# Mutating a minibinder against a DinB family protein

The target is a DinB family protein from a Cytophagales bacterium.

Target sequence: MKTVLVAWLLTAFTTCLMAQTAADFPFKDISETPENYTPETLAVRMIQGLGFRYYWATEGLRPQDLAYRPTEEASSTLETLQHIYGLSNMIVQATKNESNVRVRSEDWDLEKLRVETLTNLETAIESLTTDPAPLAEREMIWGQGENRSTLPFWNVINGPLADAIYHTGQVVSFRRTSGNPLPKGVNVLTGTRRGQ

Starting binder: MSVSELLEKLAEVLKDPEKRKDFAKAMGATGVHALERIFVEGEVDNTQLRLLLKYAKRGLEKATNPEVKELIEDIIEEVEEKLEEIKKS

Predicted structure:
């Protein structure tokens, strides 16, 4: 009974995700800022900035855009998005004090990459805003038990967070070359799009 | 309502394409994803529950179909119960 119900629910949820072309993805607009300045809200705002850049960098990408690479040796746009997904995992896992777990995304299409990445960023923000642990207590973690190793949250900031922002800039540039530049009016300073 | 009863109601509502569309639009991509992580994949933790609660409360305001609204209300109730269970453990 429960096994059959769970299998049916997986199909229904997949159908819901596949039908969400007009669905509300987070970070389309980040004009609302945190209420005050703390280490945690500063990290939240940086993640919001990444989310906004990623949302618009990935909006309306076509198969030919995903296949584009600047040279044969360079990462494609799709491979760059797979890398950003991996960075988003590192970000969210650190905010939750969970060990980094590699999740393979090589078989994912654009829609799957978008929902997984943007949801990771939303989850990271939720962790930072609702868990009372100070930022200083949140670590990047690898392994478990006696094989456990860590880096402080400082390394989340200069590492995966900064690297992900850098890579969204690469996607923006690749889109110009593959003939599908960002929509007009996207303003990273305000976190809005004109006419939104 | 039990988790089993919630899952049966979810399955029934999502069979109908129009109710499924209303639910997906109301909950948003993040809400549907969080629901799947918690109730299908078993990722029951405080952050995922709070994220689902946030999007379910917003979704209740957006949903238009009465059965979809009732489903979202039941999701909210179940999530709040699970949050209380974690608080006690």
């Amino acid at each position: 009974m429960k096994t059959v119900l769970v299998a049916w629910l997986l199909t229904a949820f997949t159908t819901c995700l596949m039908a969400q072309t007009a669905a509300d993805f987070p970070f389309k607009d980040i004009s609302e800022t945190p209420e005050n300045y703390t280490p945690e809200t500063l990290a939240v705002r940086m993640i919001q900035g990444l989310g906004f850049r990623y949302y618009w960098a990935t909006e309306g990408l076509r198969p030919q855009d995903l296949a584009y690479r600047p040279t044969e040796e360079a990462s494609s746009t799709l491979e760059t998005l797979q890398h950003i997904y991996g960075l988003s995992n590192m970000i969210v896992q650190a905010t939750k004090n969970e060990s980094n777990v590699r999740v393979r995304s090589e078989d994912w299409d654009l829609e799957k990459l978008r929902v997984e990445t943007l949801t990771n960023l939303e989850t990271a923000i939720e962790s930072l805003t609702t868990d009372p642990a100070p930022l200083a207590e949140r670590e990047m973690i690898w392994g478990q038990g006696e094989n456990r190793s860590t880096l402080p949250f400082w390394n989340v900031i200069n590492g995966p967070l900064a690297d992900a922002i850098y890579h969204t800039g690469q996607v923006v540039s690749f889109r110009r070359t593959s003939g599908n530049p960002l929509p007009k009016g996207v303003n990273v300073l305000t976190g809005t799009r004109r006419g939104q | 309502m039990s988790v089993s009863e919630l899952l049966e109601k979810l399955a029934e509502v999502l069979k109908d394409p129009e109710k499924r569309k209303d639910f997906a639009k109301a909950m948003g991509a993040t809400g549907v994803h969080a629901l799947e992580r918690i109730f299908v994949e078993g990722e029951v933790d405080n952050t995922q529950l709070r994220l689902l609660l946030k999007y379910a409360k917003r979704g209740l305001e957006k949903a238009t179909n009465p059965e979809v609204k009732e489903l979202i209300e039941d999701i909210i109730e179940e999530v709040e119960e699970k949050l209380e269970e974690i608080k006690k453990s």

All structures and changes in binding described here are computational predictions, not laboratory measurements.

## T30D

T30D makes a much poorer predicted binder than the starting design. Thr30, on binder helix 3, rests against the target's Glu122. The variant cannot be placed reliably on the target, so its contacts are unknown, but a negative charge beside that glutamate would probably be repelled.

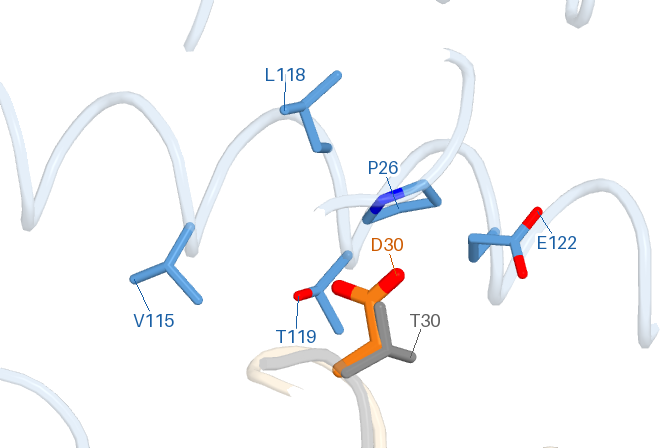
T30D overlaid on the earlier pose, with the old side chain in gray, the new one in orange, and target residues including Thr119 and Glu122 in blue. In every panel, a dashed line is a polar contact in that particular model; the discussion ignores those that don't recur across predictions.

## Q48W

With Q48W, the design is also a far poorer predicted binder. Gln48, on binder helix 4, hydrogen-bonds to target Thr123, whereas the tryptophan variant yields no trustworthy complex. The large indole ring may not fit here.

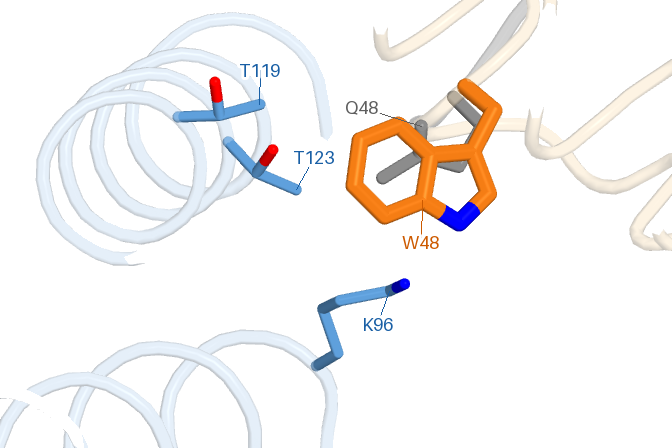
Q48W superimposed on the earlier pose, with target Lys96, Thr119 and Thr123.

## Q48H

Q48H gives about as good a predicted binder as the start, which remains the working design. Histidine loses the hydrogen bond and only grazes target Lys96 and Thr123. Elsewhere, binder Glu8 gains a salt bridge to target Lys2, while binder Leu10 and Leu14 lose packing. The hydrogen bond thus appears dispensable, suggesting that tryptophan's problem is its bulk.

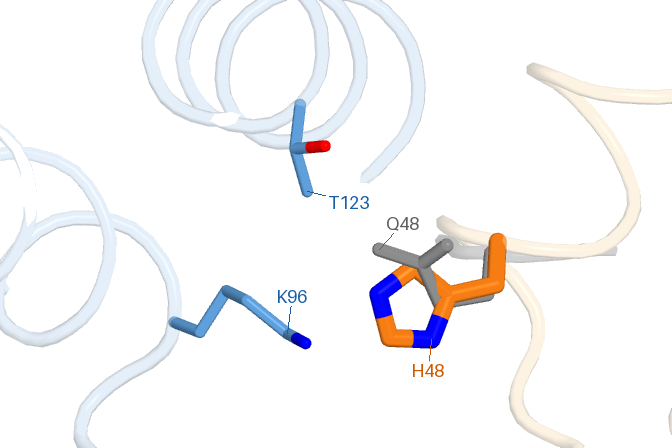
Q48H beside target Lys96 and Thr123.

## R20K

R20K produces a better predicted binder and becomes the working design. On binder helix 2, arginine lies against target Thr15 and Cys16; lysine instead meets Leu17 and hydrogen-bonds to the target's Gln20.

The binder also shifts. Its Val32 gains contact with target Thr14 and Met18, while its first helix gives up contacts with target Trp8 and Ala12. Since the charge is unchanged, the benefit may come from lysine's smaller tip allowing a different fit along this target helix.

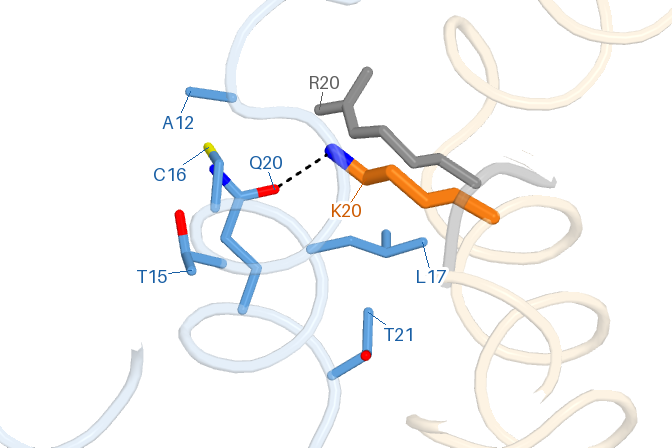
R20K with target Thr15, Cys16, Leu17 and Gln20.

## E36R

Adding E36R leaves a much poorer predicted binder than the working design. Glu36, on binder helix 3, touches target Phe13 and hydrogen-bonds to both the backbone and side chain of Thr14. Arginine lies against target Leu10 and Phe13 but loses those bonds, and the binder moves. A carboxylate accepts hydrogen bonds that arginine's side chain cannot, and the new positive charge near target Lys112 probably adds repulsion.

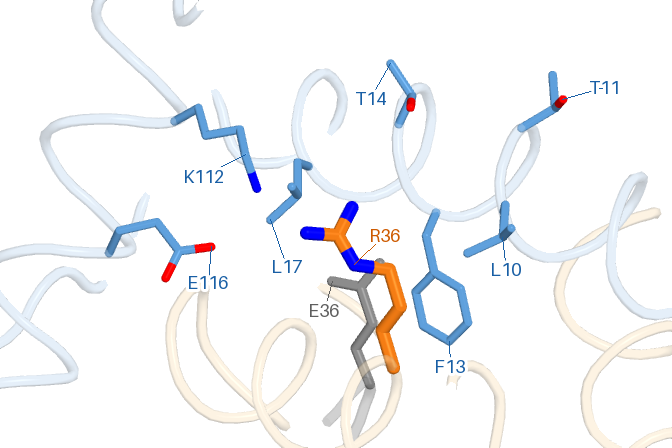
E36R among target Leu10, Phe13, Thr14 and Lys112.

## L14H

The L14H variant is a poorer predicted binder. Leu14, on binder helix 1, contacts target Phe13. Histidine contacts target Leu17 instead, and binder Leu51 loses touch with target Thr123. A polar ring may suit this hydrophobic stretch less well than leucine does.

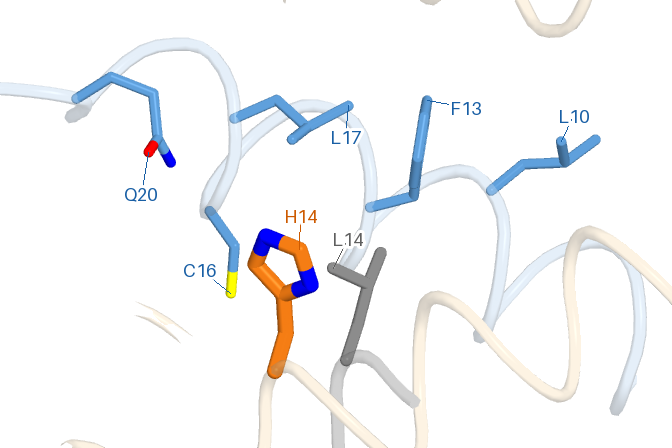
L14H near target Phe13 and Leu17.

## L51G

A far poorer predicted binder results from L51G. From binder helix 4, Leu51 reaches across target Glu122, Thr123 and Glu126, while glycine scarcely reaches Glu126. Binder Thr30, Val32 and His33 lose contacts too. Even charged residues offer carbon atoms to pack against, and removing leucine probably leaves that surface uncovered. Glycine may also destabilize the helix.

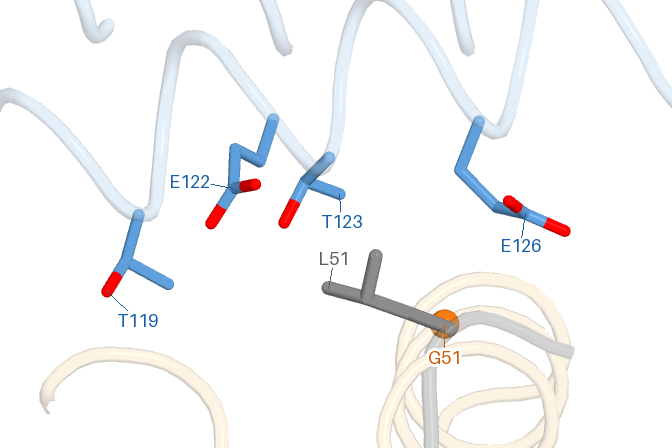
L51G opposite target Glu122, Thr123 and Glu126.

## R37L

R37L turns the working design into a much poorer predicted binder. Arg37, on binder helix 3, forms a salt bridge with target Glu116, but leucine finds no lasting partner. The binder repositions, and its Lys20 and Val32 lose packing that arrived with R20K. The charge pair may therefore help hold the whole binder in place.

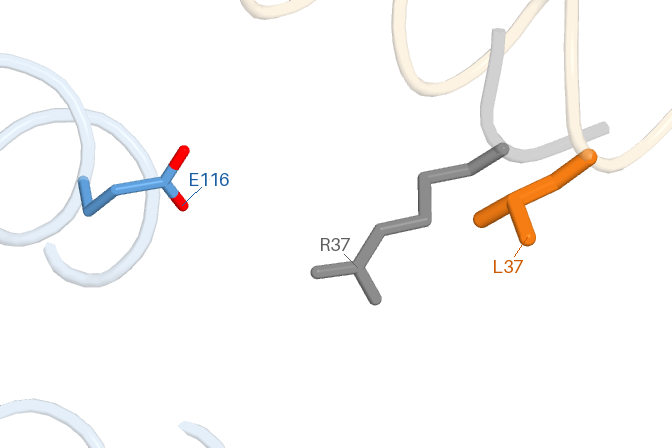
R37L with target Glu116.

## L10M

L10M yields a poorer predicted binder. The binder's Leu10, on helix 1, only brushes target Phe13, and methionine makes no consistent contact, although binder Leu7 now reaches the target's Leu10. These small differences do not readily explain the outcome.

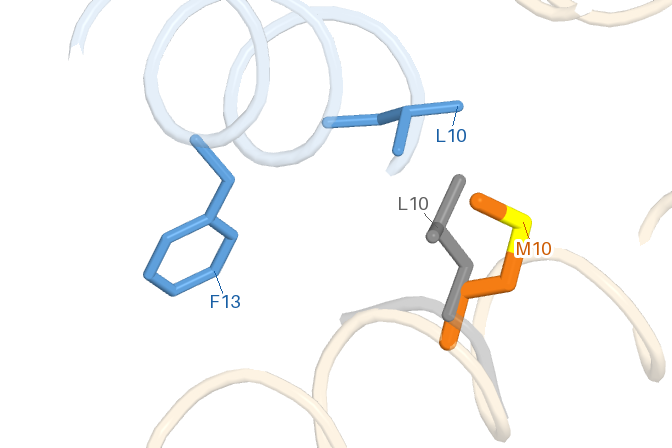
The binder's L10M mutation near the target's Leu10 and Phe13.

## L51H

The design carrying L51H is a far poorer predicted binder. Binder Leu51 covers target Glu122, Thr123 and Glu126, but with histidine no dependable arrangement emerges for comparison. Taken with L51G, this suggests that the site needs leucine's shape and nonpolar character.

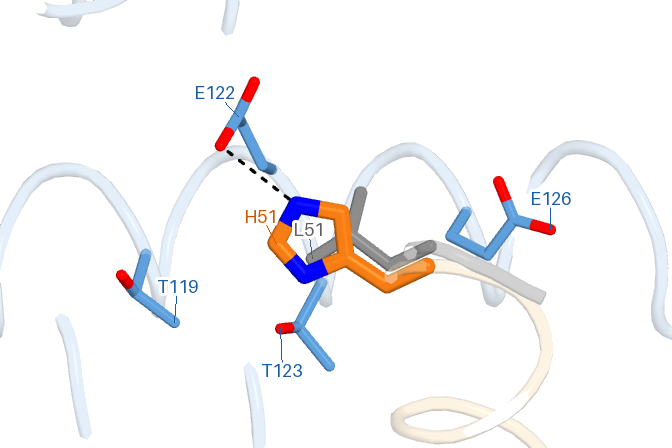
L51H with target Thr119, Glu122, Thr123 and Glu126.

## E36S

E36S makes for a much poorer predicted binder. Serine still touches target Phe13 but lacks glutamate's hydrogen bonds to Thr14, and binder Thr30 and Lys54 both lose contact with target Glu122. Serine and arginine differ greatly in size and charge, so the missing bonds to Thr14 are a plausible shared cause of their outcomes.

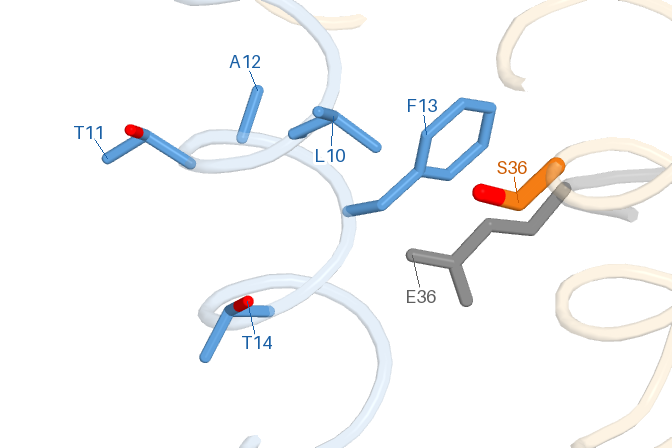
E36S alongside target Ala12, Phe13 and Thr14.

## V32L

With V32L the design becomes a better predicted binder, and the working design is now R20K/V32L. Valine, on binder helix 3, contacts target Phe13, Thr14, Leu17 and Met18. Leucine keeps all but Met18 and adds a backbone hydrogen bond to Thr14.

Nearby, binder His33 gains a backbone hydrogen bond to target Thr14, and binder Glu36 bonds to the backbone of target Ala12. Binder Leu10 meets the target's Leu10, although binder Lys54 loses its salt bridge to target Glu122. Leucine is longer than valine and more comfortable in a helix, which may seat this segment better for hydrogen bonding.

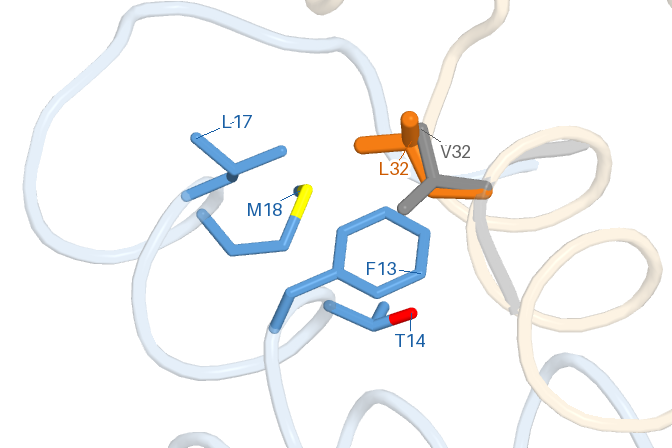
V32L against target Phe13, Thr14, Leu17 and Met18.

## L10M on R20K/V32L

In this new background, L10M again gives a poorer predicted binder. Binder Leu10 now rests on the target's Leu10, a contact methionine does not maintain. Binder Ser4 also parts from target Thr3, and binder Leu14 from target Leu17. Both L10M results would fit a role for leucine in positioning helix 1, which the more flexible methionine may fill less well.

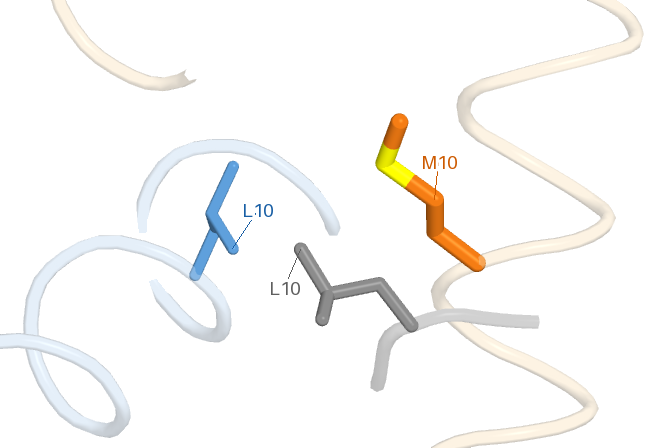
The binder's L10M mutation beside the target's Leu10.

## R50N

R50N is neither a clearly better nor a clearly poorer predicted binder, so the working design keeps arginine. On binder helix 4, Arg50 lies against target Glu126 and Thr130 and hydrogen-bonds to the latter. Asparagine retains only the Glu126 contact, suggesting that reaching Thr130 adds little.

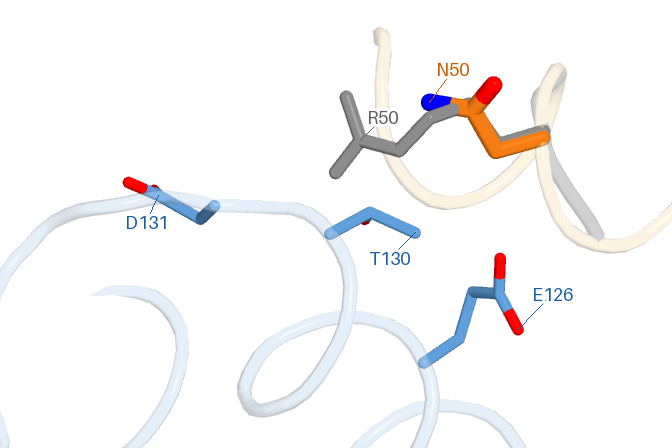
R50N with target Glu126, Thr130 and Asp131.

## L14D

Introducing L14D gives a much poorer predicted binder. Leucine contacts target Leu17 in the working design, whereas aspartate sits against target Thr15 in a shifted complex. Hydrogen bonds from binder Ser4 to target Thr3 and from binder Lys20 to target Gln20 disappear. As with L14H, polarity seems unwelcome here, and a full charge is probably harder still to bury.

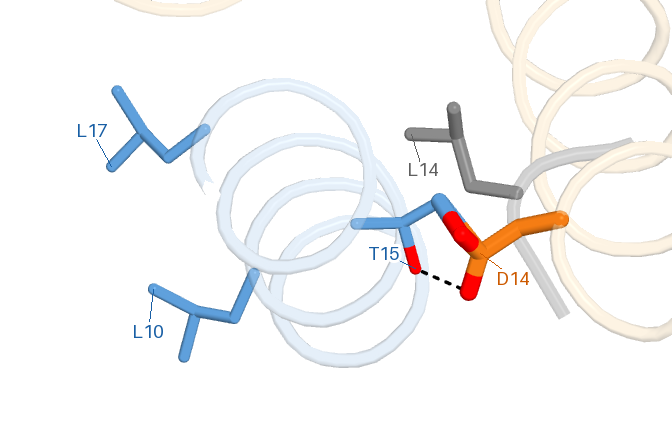
L14D near target Leu10, Thr15 and Leu17.

## The final design: R20K/V32L

The best design overall carries R20K/V32L and is a far better predicted binder than the start.

Final sequence: MSVSELLEKLAEVLKDPEKKKDFAKAMGATGLHALERIFVEGEVDNTQLRLLLKYAKRGLEKATNPEVKELIEDIIEEVEEKLEEIKKS

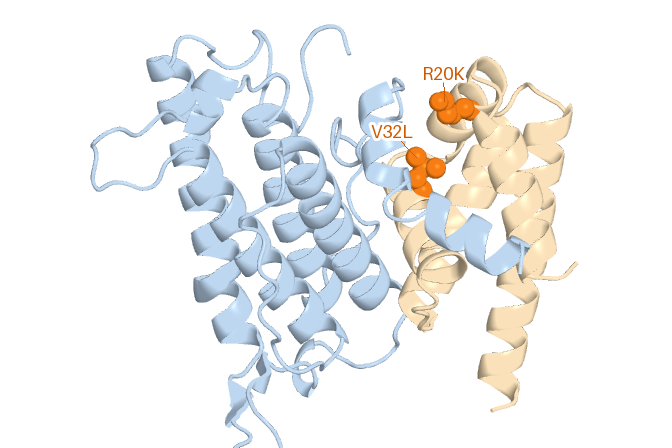
The final complex, with the target in pale blue, the binder in pale orange, and the R20K/V32L side chains as orange spheres.

## What this target wants from a binder

The predictions favor nonpolar side chains along the target's Leu10, Phe13 and Leu17, supplied by binder Leu10, Leu14, Leu32, Leu35 and Val40. Shape appears to matter too: leucine is preferred to valine at binder position 32 and to methionine at 10. Beside this patch, they favor lysine over arginine at 20, and glutamate at 36 to accept hydrogen bonds from the target's Ala12 to Thr14 segment.

On the target helix bearing Glu116, Glu122 and Glu126, the favored binder offers Arg37 for a salt bridge, an uncharged Thr30, and Leu51 for packing. Binder Ala29, His33, Lys54 and Tyr55 also contribute to the modelled interface, though no variant tests them. Binder positions 48 and 50 tolerate histidine and asparagine, respectively, despite losing hydrogen bonds.

The predictions argue against polar residues at binder position 14, a negative charge at 30, a very bulky ring at 48, and giving up Glu36, Arg37 or Leu51. The changes they favor are conservative ones that preserve charge and hydrophobicity while adjusting the fit around target Thr14 and Leu17.